The starting design was a 69-residue minibinder of three helices, and modelling could not settle how it sat on its target, a DUF3168 domain-containing protein from Streptosporangiales. All structures and binding effects described here were computed, not measured.

Target sequence: MATLDALRLLTDALRADAALAGLVGDRVYTVLPKDKTFPLIRVVRWGGDLDTRIPGLVWLDRADFQIDAWATRQLQVYDVARCCVEALVERLPGRRPGGVVTASSVTSLATELDADFTPVLHRARIQATVTAHP

Starting binder sequence: QKITKEYLEELYKKLKNLFQKQIEKNKGEIAKQLKKLMKDFAEHFEYFIKKGKYDNLKDSIEATIDYLQ

The first mutant, F19->N/D40->T, altered binder helices 1 and 2, where neither original residue had assignable contacts. Predicted affinity was lower than for the starting design. The mutant could not be placed reliably either, so no contact explained the loss.

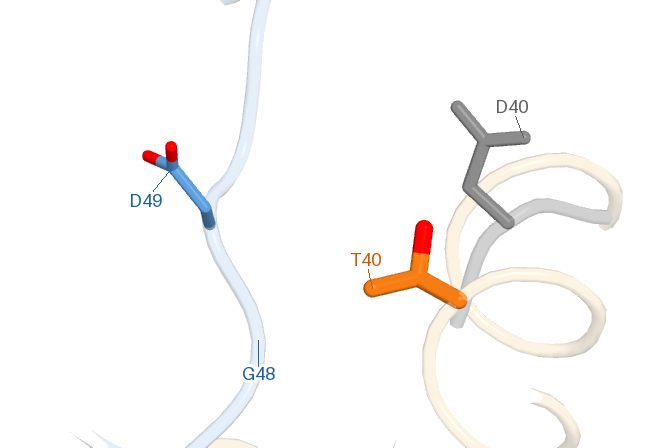
D40->T near target G48 and D49, with the old binder laid onto the new pose; close-ups show the old side chain gray, the new one orange and target residues blue. Dashes in these pictures mark polar contacts in a single prediction; the text follows the consensus of the predictions, so the two can differ.

Q33->L exchanged a helix 2 glutamine, its partners unknown, for leucine. Predicted binding was about the same, and the binder's placement remained uncertain. The starting design stayed the running best.

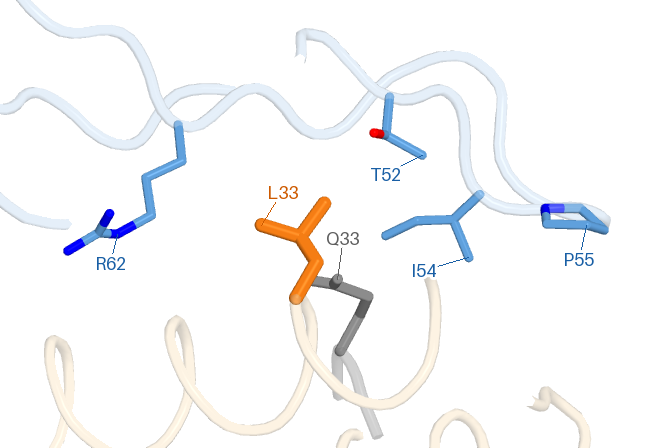
Q33->L with target T52, I54, P55 and R62.

In helix 3, L68->F put an aromatic ring in place of a leucine with no established contacts. This mutant came out behind in the prediction, with no dependable pose to show why.

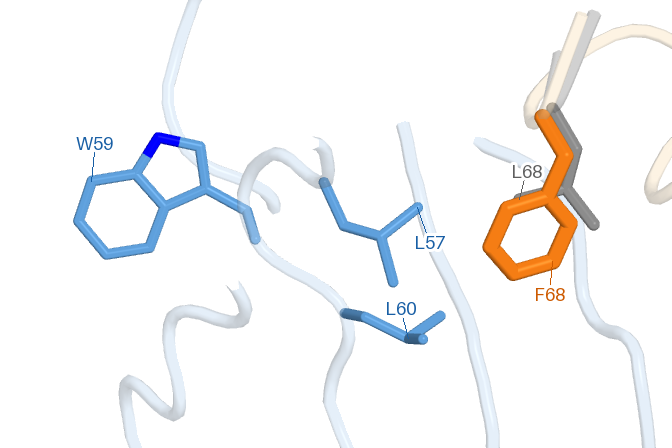
L68->F with target L57, W59 and L60.

F48->R/Y67->F added a charge to helix 2 and removed a hydroxyl from helix 3, both at positions with undefined partners. The pair underperformed in silico, and its docking was still unresolved.

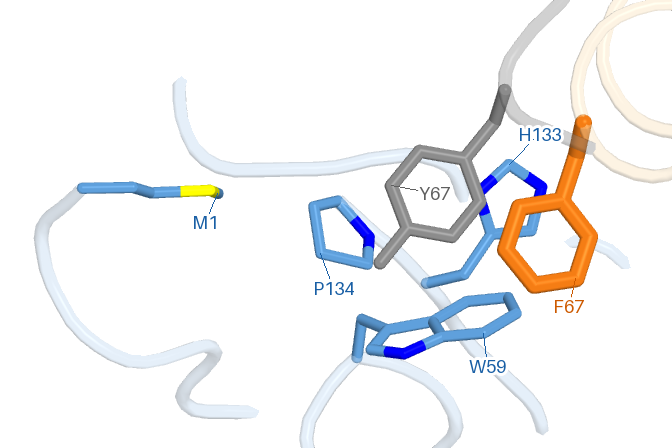
Y67->F with target M1, W59, H133 and P134.

K36->R/E62->L replaced charged residues in helices 2 and 3, neither of which could be located against the target. Predicted affinity fell, again without a trustworthy structure to interpret.

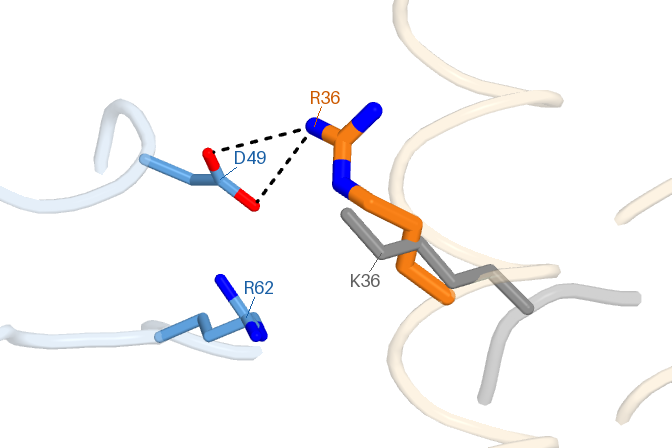
K36->R with target D49 and R62.

S60->V swapped a small polar residue in helix 3, its contacts likewise unknown, for a branched hydrophobic one. Predicted affinity rose sharply, and this mutant became the running best. The binder now took a defined position, with V60 resting against target G94 and T102. Glycine leaves its backbone exposed and threonine offers a methyl group, so valine probably supplied a snug nonpolar fit that serine could not.

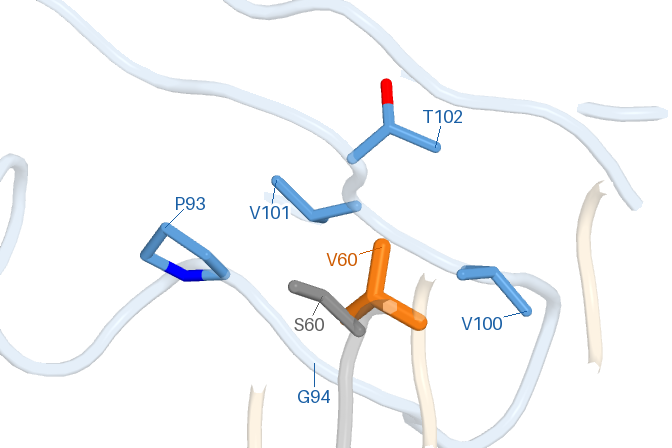
S60->V with target P93, G94, V100, V101 and T102.

With V60 carried forward, the next mutant was H44->L/Y67->F. Binder H44 had lain against target P93 and A103 and hydrogen-bonded to the T102 backbone. Binder Y67 had hydrogen-bonded to the backbone of target W59 while contacting W59, L60, H133 and P134. Predicted binding was much weaker. L44 kept only target P93, while F67 touched target L57, W59, H133 and P134. Both hydrogen bonds vanished, as did salt bridges from binder K51 and K53 to target E90. Losing these polar links probably hurt, though the cost could not be divided between the replacements.

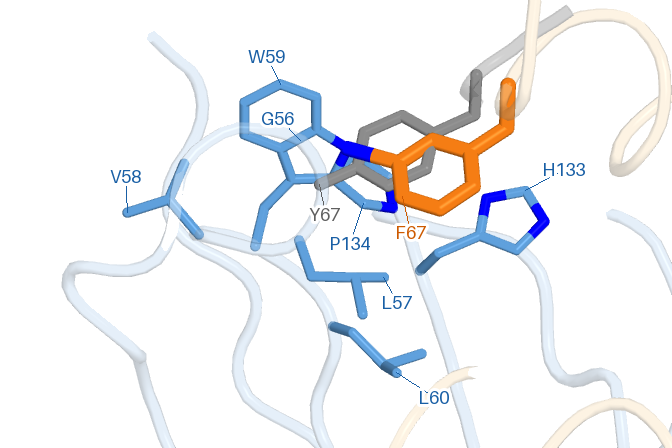
Y67->F with target L57, W59, L60, H133 and P134.

N56->R changed a helix 3 asparagine that hydrogen-bonded to the backbone of target P93. The mutant came out far behind in the prediction. Arginine kept that bond, added one to the target R91 backbone and leaned on both residues. However, it also lay near the positive target R96, and the salt bridge between binder K51 and target E90 was lost. Unfavorable electrostatics may have outweighed the extra contact.

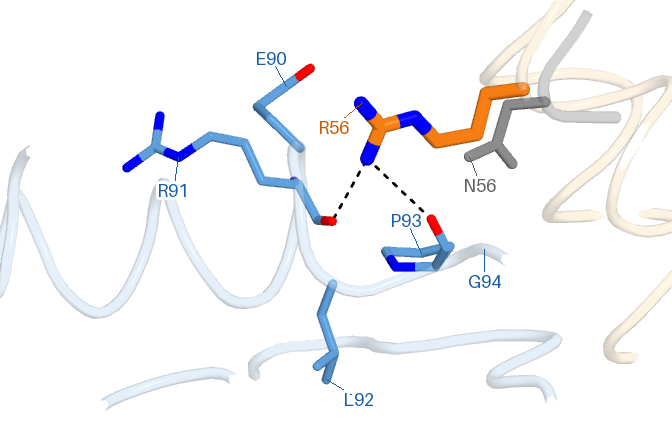
N56->R with target E90, R91, L92, P93 and G94.

Q22->Y/D66->E altered a helix 1 glutamine touching target L57 and a helix 3 aspartate with no consistent partner. Predicted affinity was essentially unchanged, and neither replacement was kept. Y22 met the same leucine and E66 found no lasting contact, so the interface apparently gained nothing.

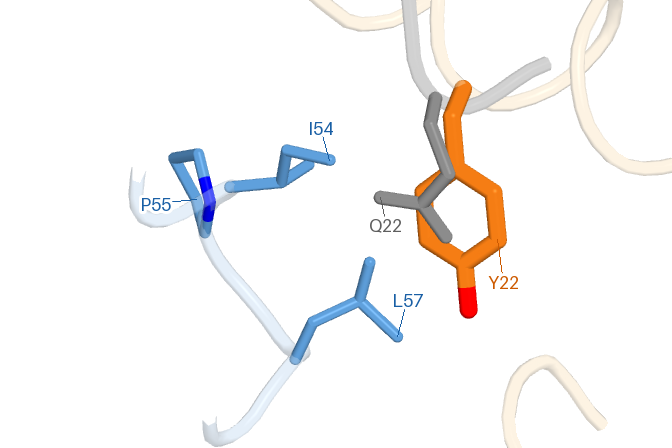
Q22->Y with target I54, P55 and L57.

Q33->L was then tried on the V60 design, where the glutamine only grazed target D49 and L50. Predicted affinity was higher, and L33 joined the running best. It nestled against target T52, I54 and R62, whose hydrocarbon portions plausibly suited leucine better than an amide. The same replacement had been neutral in the starting design, suggesting that it helped only once the binder was seated.

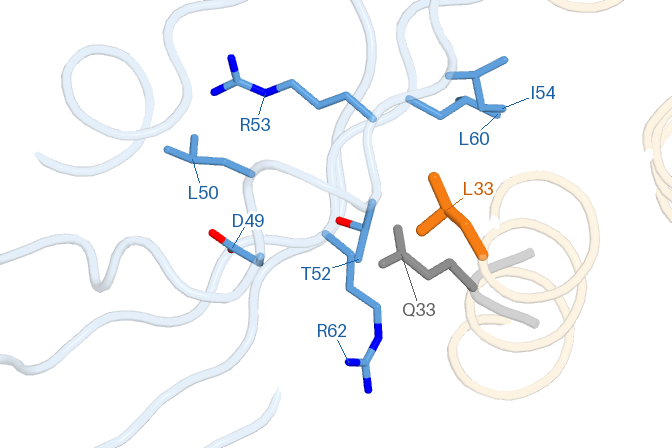
Q33->L with target D49, L50, T52, I54 and R62.

L33->F/N56->K replaced that leucine, with its contacts to target T52, I54 and R62, along with the asparagine bonded to target P93. It underperformed the running best in silico. F33 reached target D49, I54, L60 and R62, and K56 hydrogen-bonded to the backbones of target R91 and P93. Other contacts formed too, but binder K53 lost its bond to the target E90 backbone. The ring may have been too bulky, or a positive charge at position 56 may again have been unwelcome.

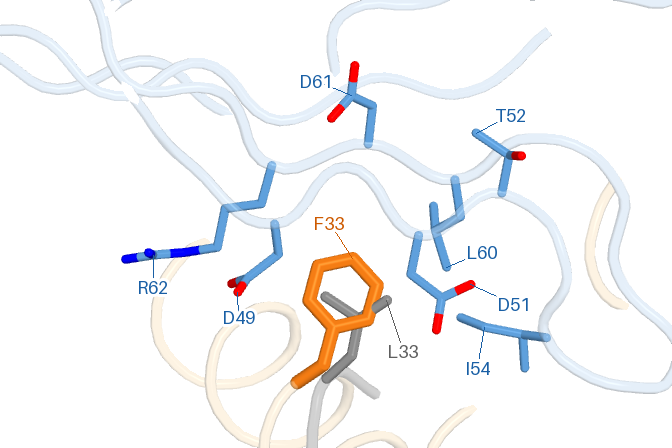
L33->F with target D49, T52, I54, L60 and R62.

In the middle of helix 2, D40->W replaced an aspartate that formed a salt bridge with target R62 and touched target T131. Predicted affinity fell steeply, and the binder no longer had a well-defined position. Removing the charge pair while forcing in a large ring probably disrupted the fit.

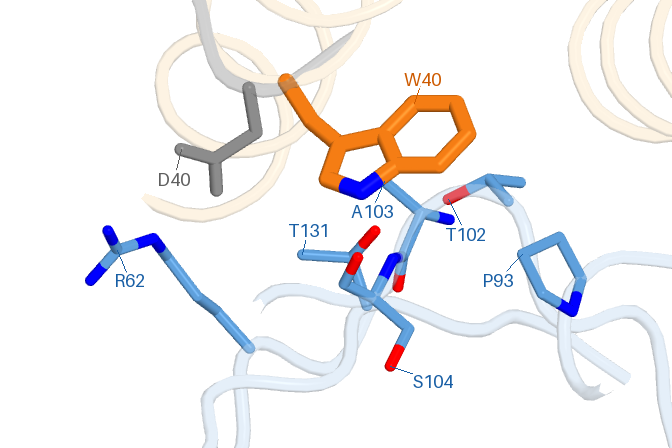
D40->W, laid onto the earlier design's pose, with target R62, T102, A103 and T131.

L33->R/F48->Q put polar side chains toward both ends of helix 2. Binder L33 had met target T52, I54 and R62, and binder F48 had covered target E90 and P93. Predicted binding was far weaker. R33 merely brushed target D51, and Q48 scarcely reached target V89 and E90. Lost hydrophobic packing was the likely cause, although either site could have dominated.

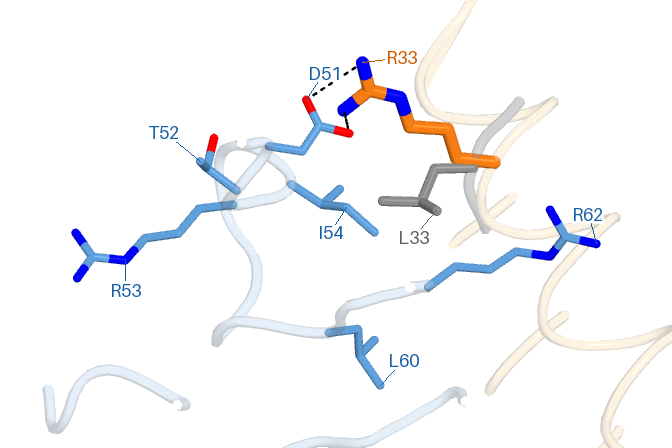
L33->R with target D51, T52, I54 and R62.

Q22->Y returned on its own, at a glutamine now in marginal contact with target V58. It came out about level in the prediction and was not carried forward. The tyrosine rested on target L57, a contact that again seemed to add little.

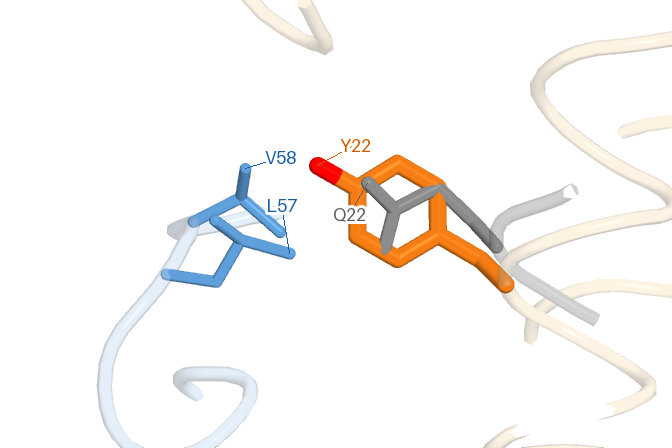
Q22->Y with target L57 and V58.

A63->G removed a helix 3 methyl group that sat against target V100. Predicted affinity was much lower. Glycine only skimmed target R95 and H133, and a new contact between binder D59 and target R95 did not compensate. The replacement probably left a gap, and glycine's flexibility may also have loosened the helix.

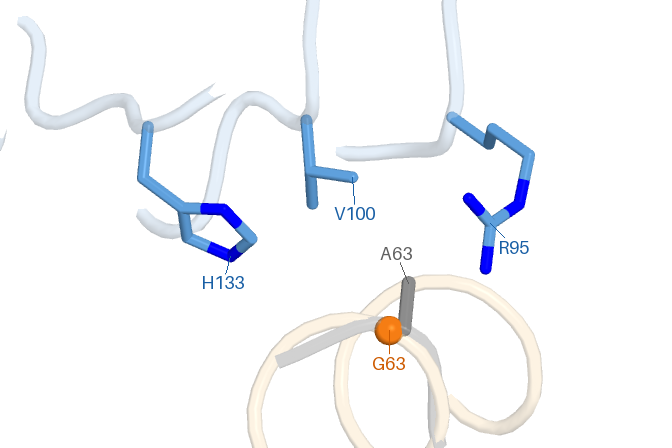
A63->G with target R95, V100 and H133.

I30->S/K51->R changed both ends of helix 2, where the isoleucine had leaned on target I54 and the lysine had hardly reached target E90. The mutant came out ahead in the prediction and became the running best. S30 kept contact with target I54 and hydrogen-bonded to target D51, while R51 formed a salt bridge with target E90. Binder L33 also gained contact with target D51, and binder Y67 lost its packing against target W59. Better pairing with the target's acidic side chains plausibly explained the gain, but neither replacement was tested alone.

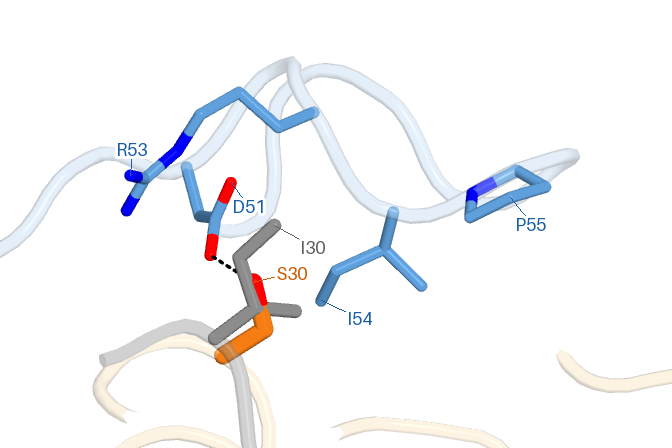
I30->S with target D51, R53, I54 and P55.

That mutant was the best design overall. It carried I30->S/Q33->L/K51->R/S60->V, had a confidently modelled interface and far outperformed the starting design in silico.

Final binder sequence: QKITKEYLEELYKKLKNLFQKQIEKNKGESAKLLKKLMKDFAEHFEYFIKRGKYDNLKDVIEATIDYLQ

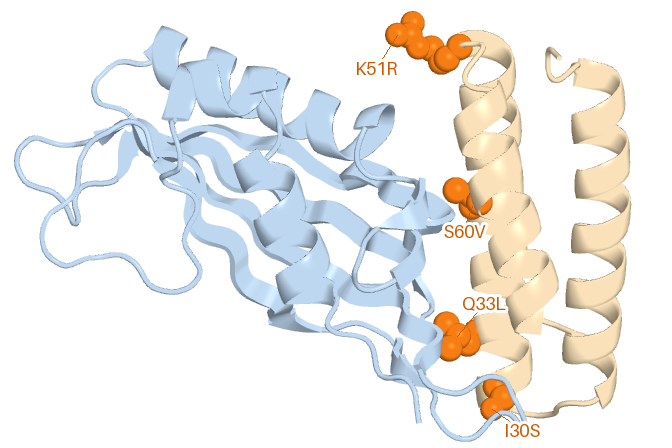
The final complex, with the target pale blue, the binder pale orange and side chains that differ from the start as orange spheres.

The predictions favored a binder that engaged this target mainly through helices 2 and 3. On helix 3, they preferred compact nonpolar side chains: valine at position 60 against target G94 and T102, and alanine at 63 against target V100. On helix 2, they preferred leucine at 33, which in the final model joined binder L34 and L37 over the patch around target I54, L60 and R62. Binder H44 and F48 bordered target P93, while binder Y67 lay against target H133 and P134 and hydrogen-bonded to the target backbone at L57 and V58. These three rings appeared worth keeping, though they were only ever replaced in double mutants.

Around this packing, the favored design matched the target's polar groups. Binder D40 paired with target R62, binder S30 with target D51, and binder Y47, R51 and K53 with target E90, while binder N56 bonded to the target P93 backbone. The predictions argued most clearly against tryptophan at binder position 40, arginine at 56 and glycine at 63. Phenylalanine or arginine at 33 and lysine at 56 were disfavored only as parts of pairs, and tyrosine at 22 offered no computed benefit.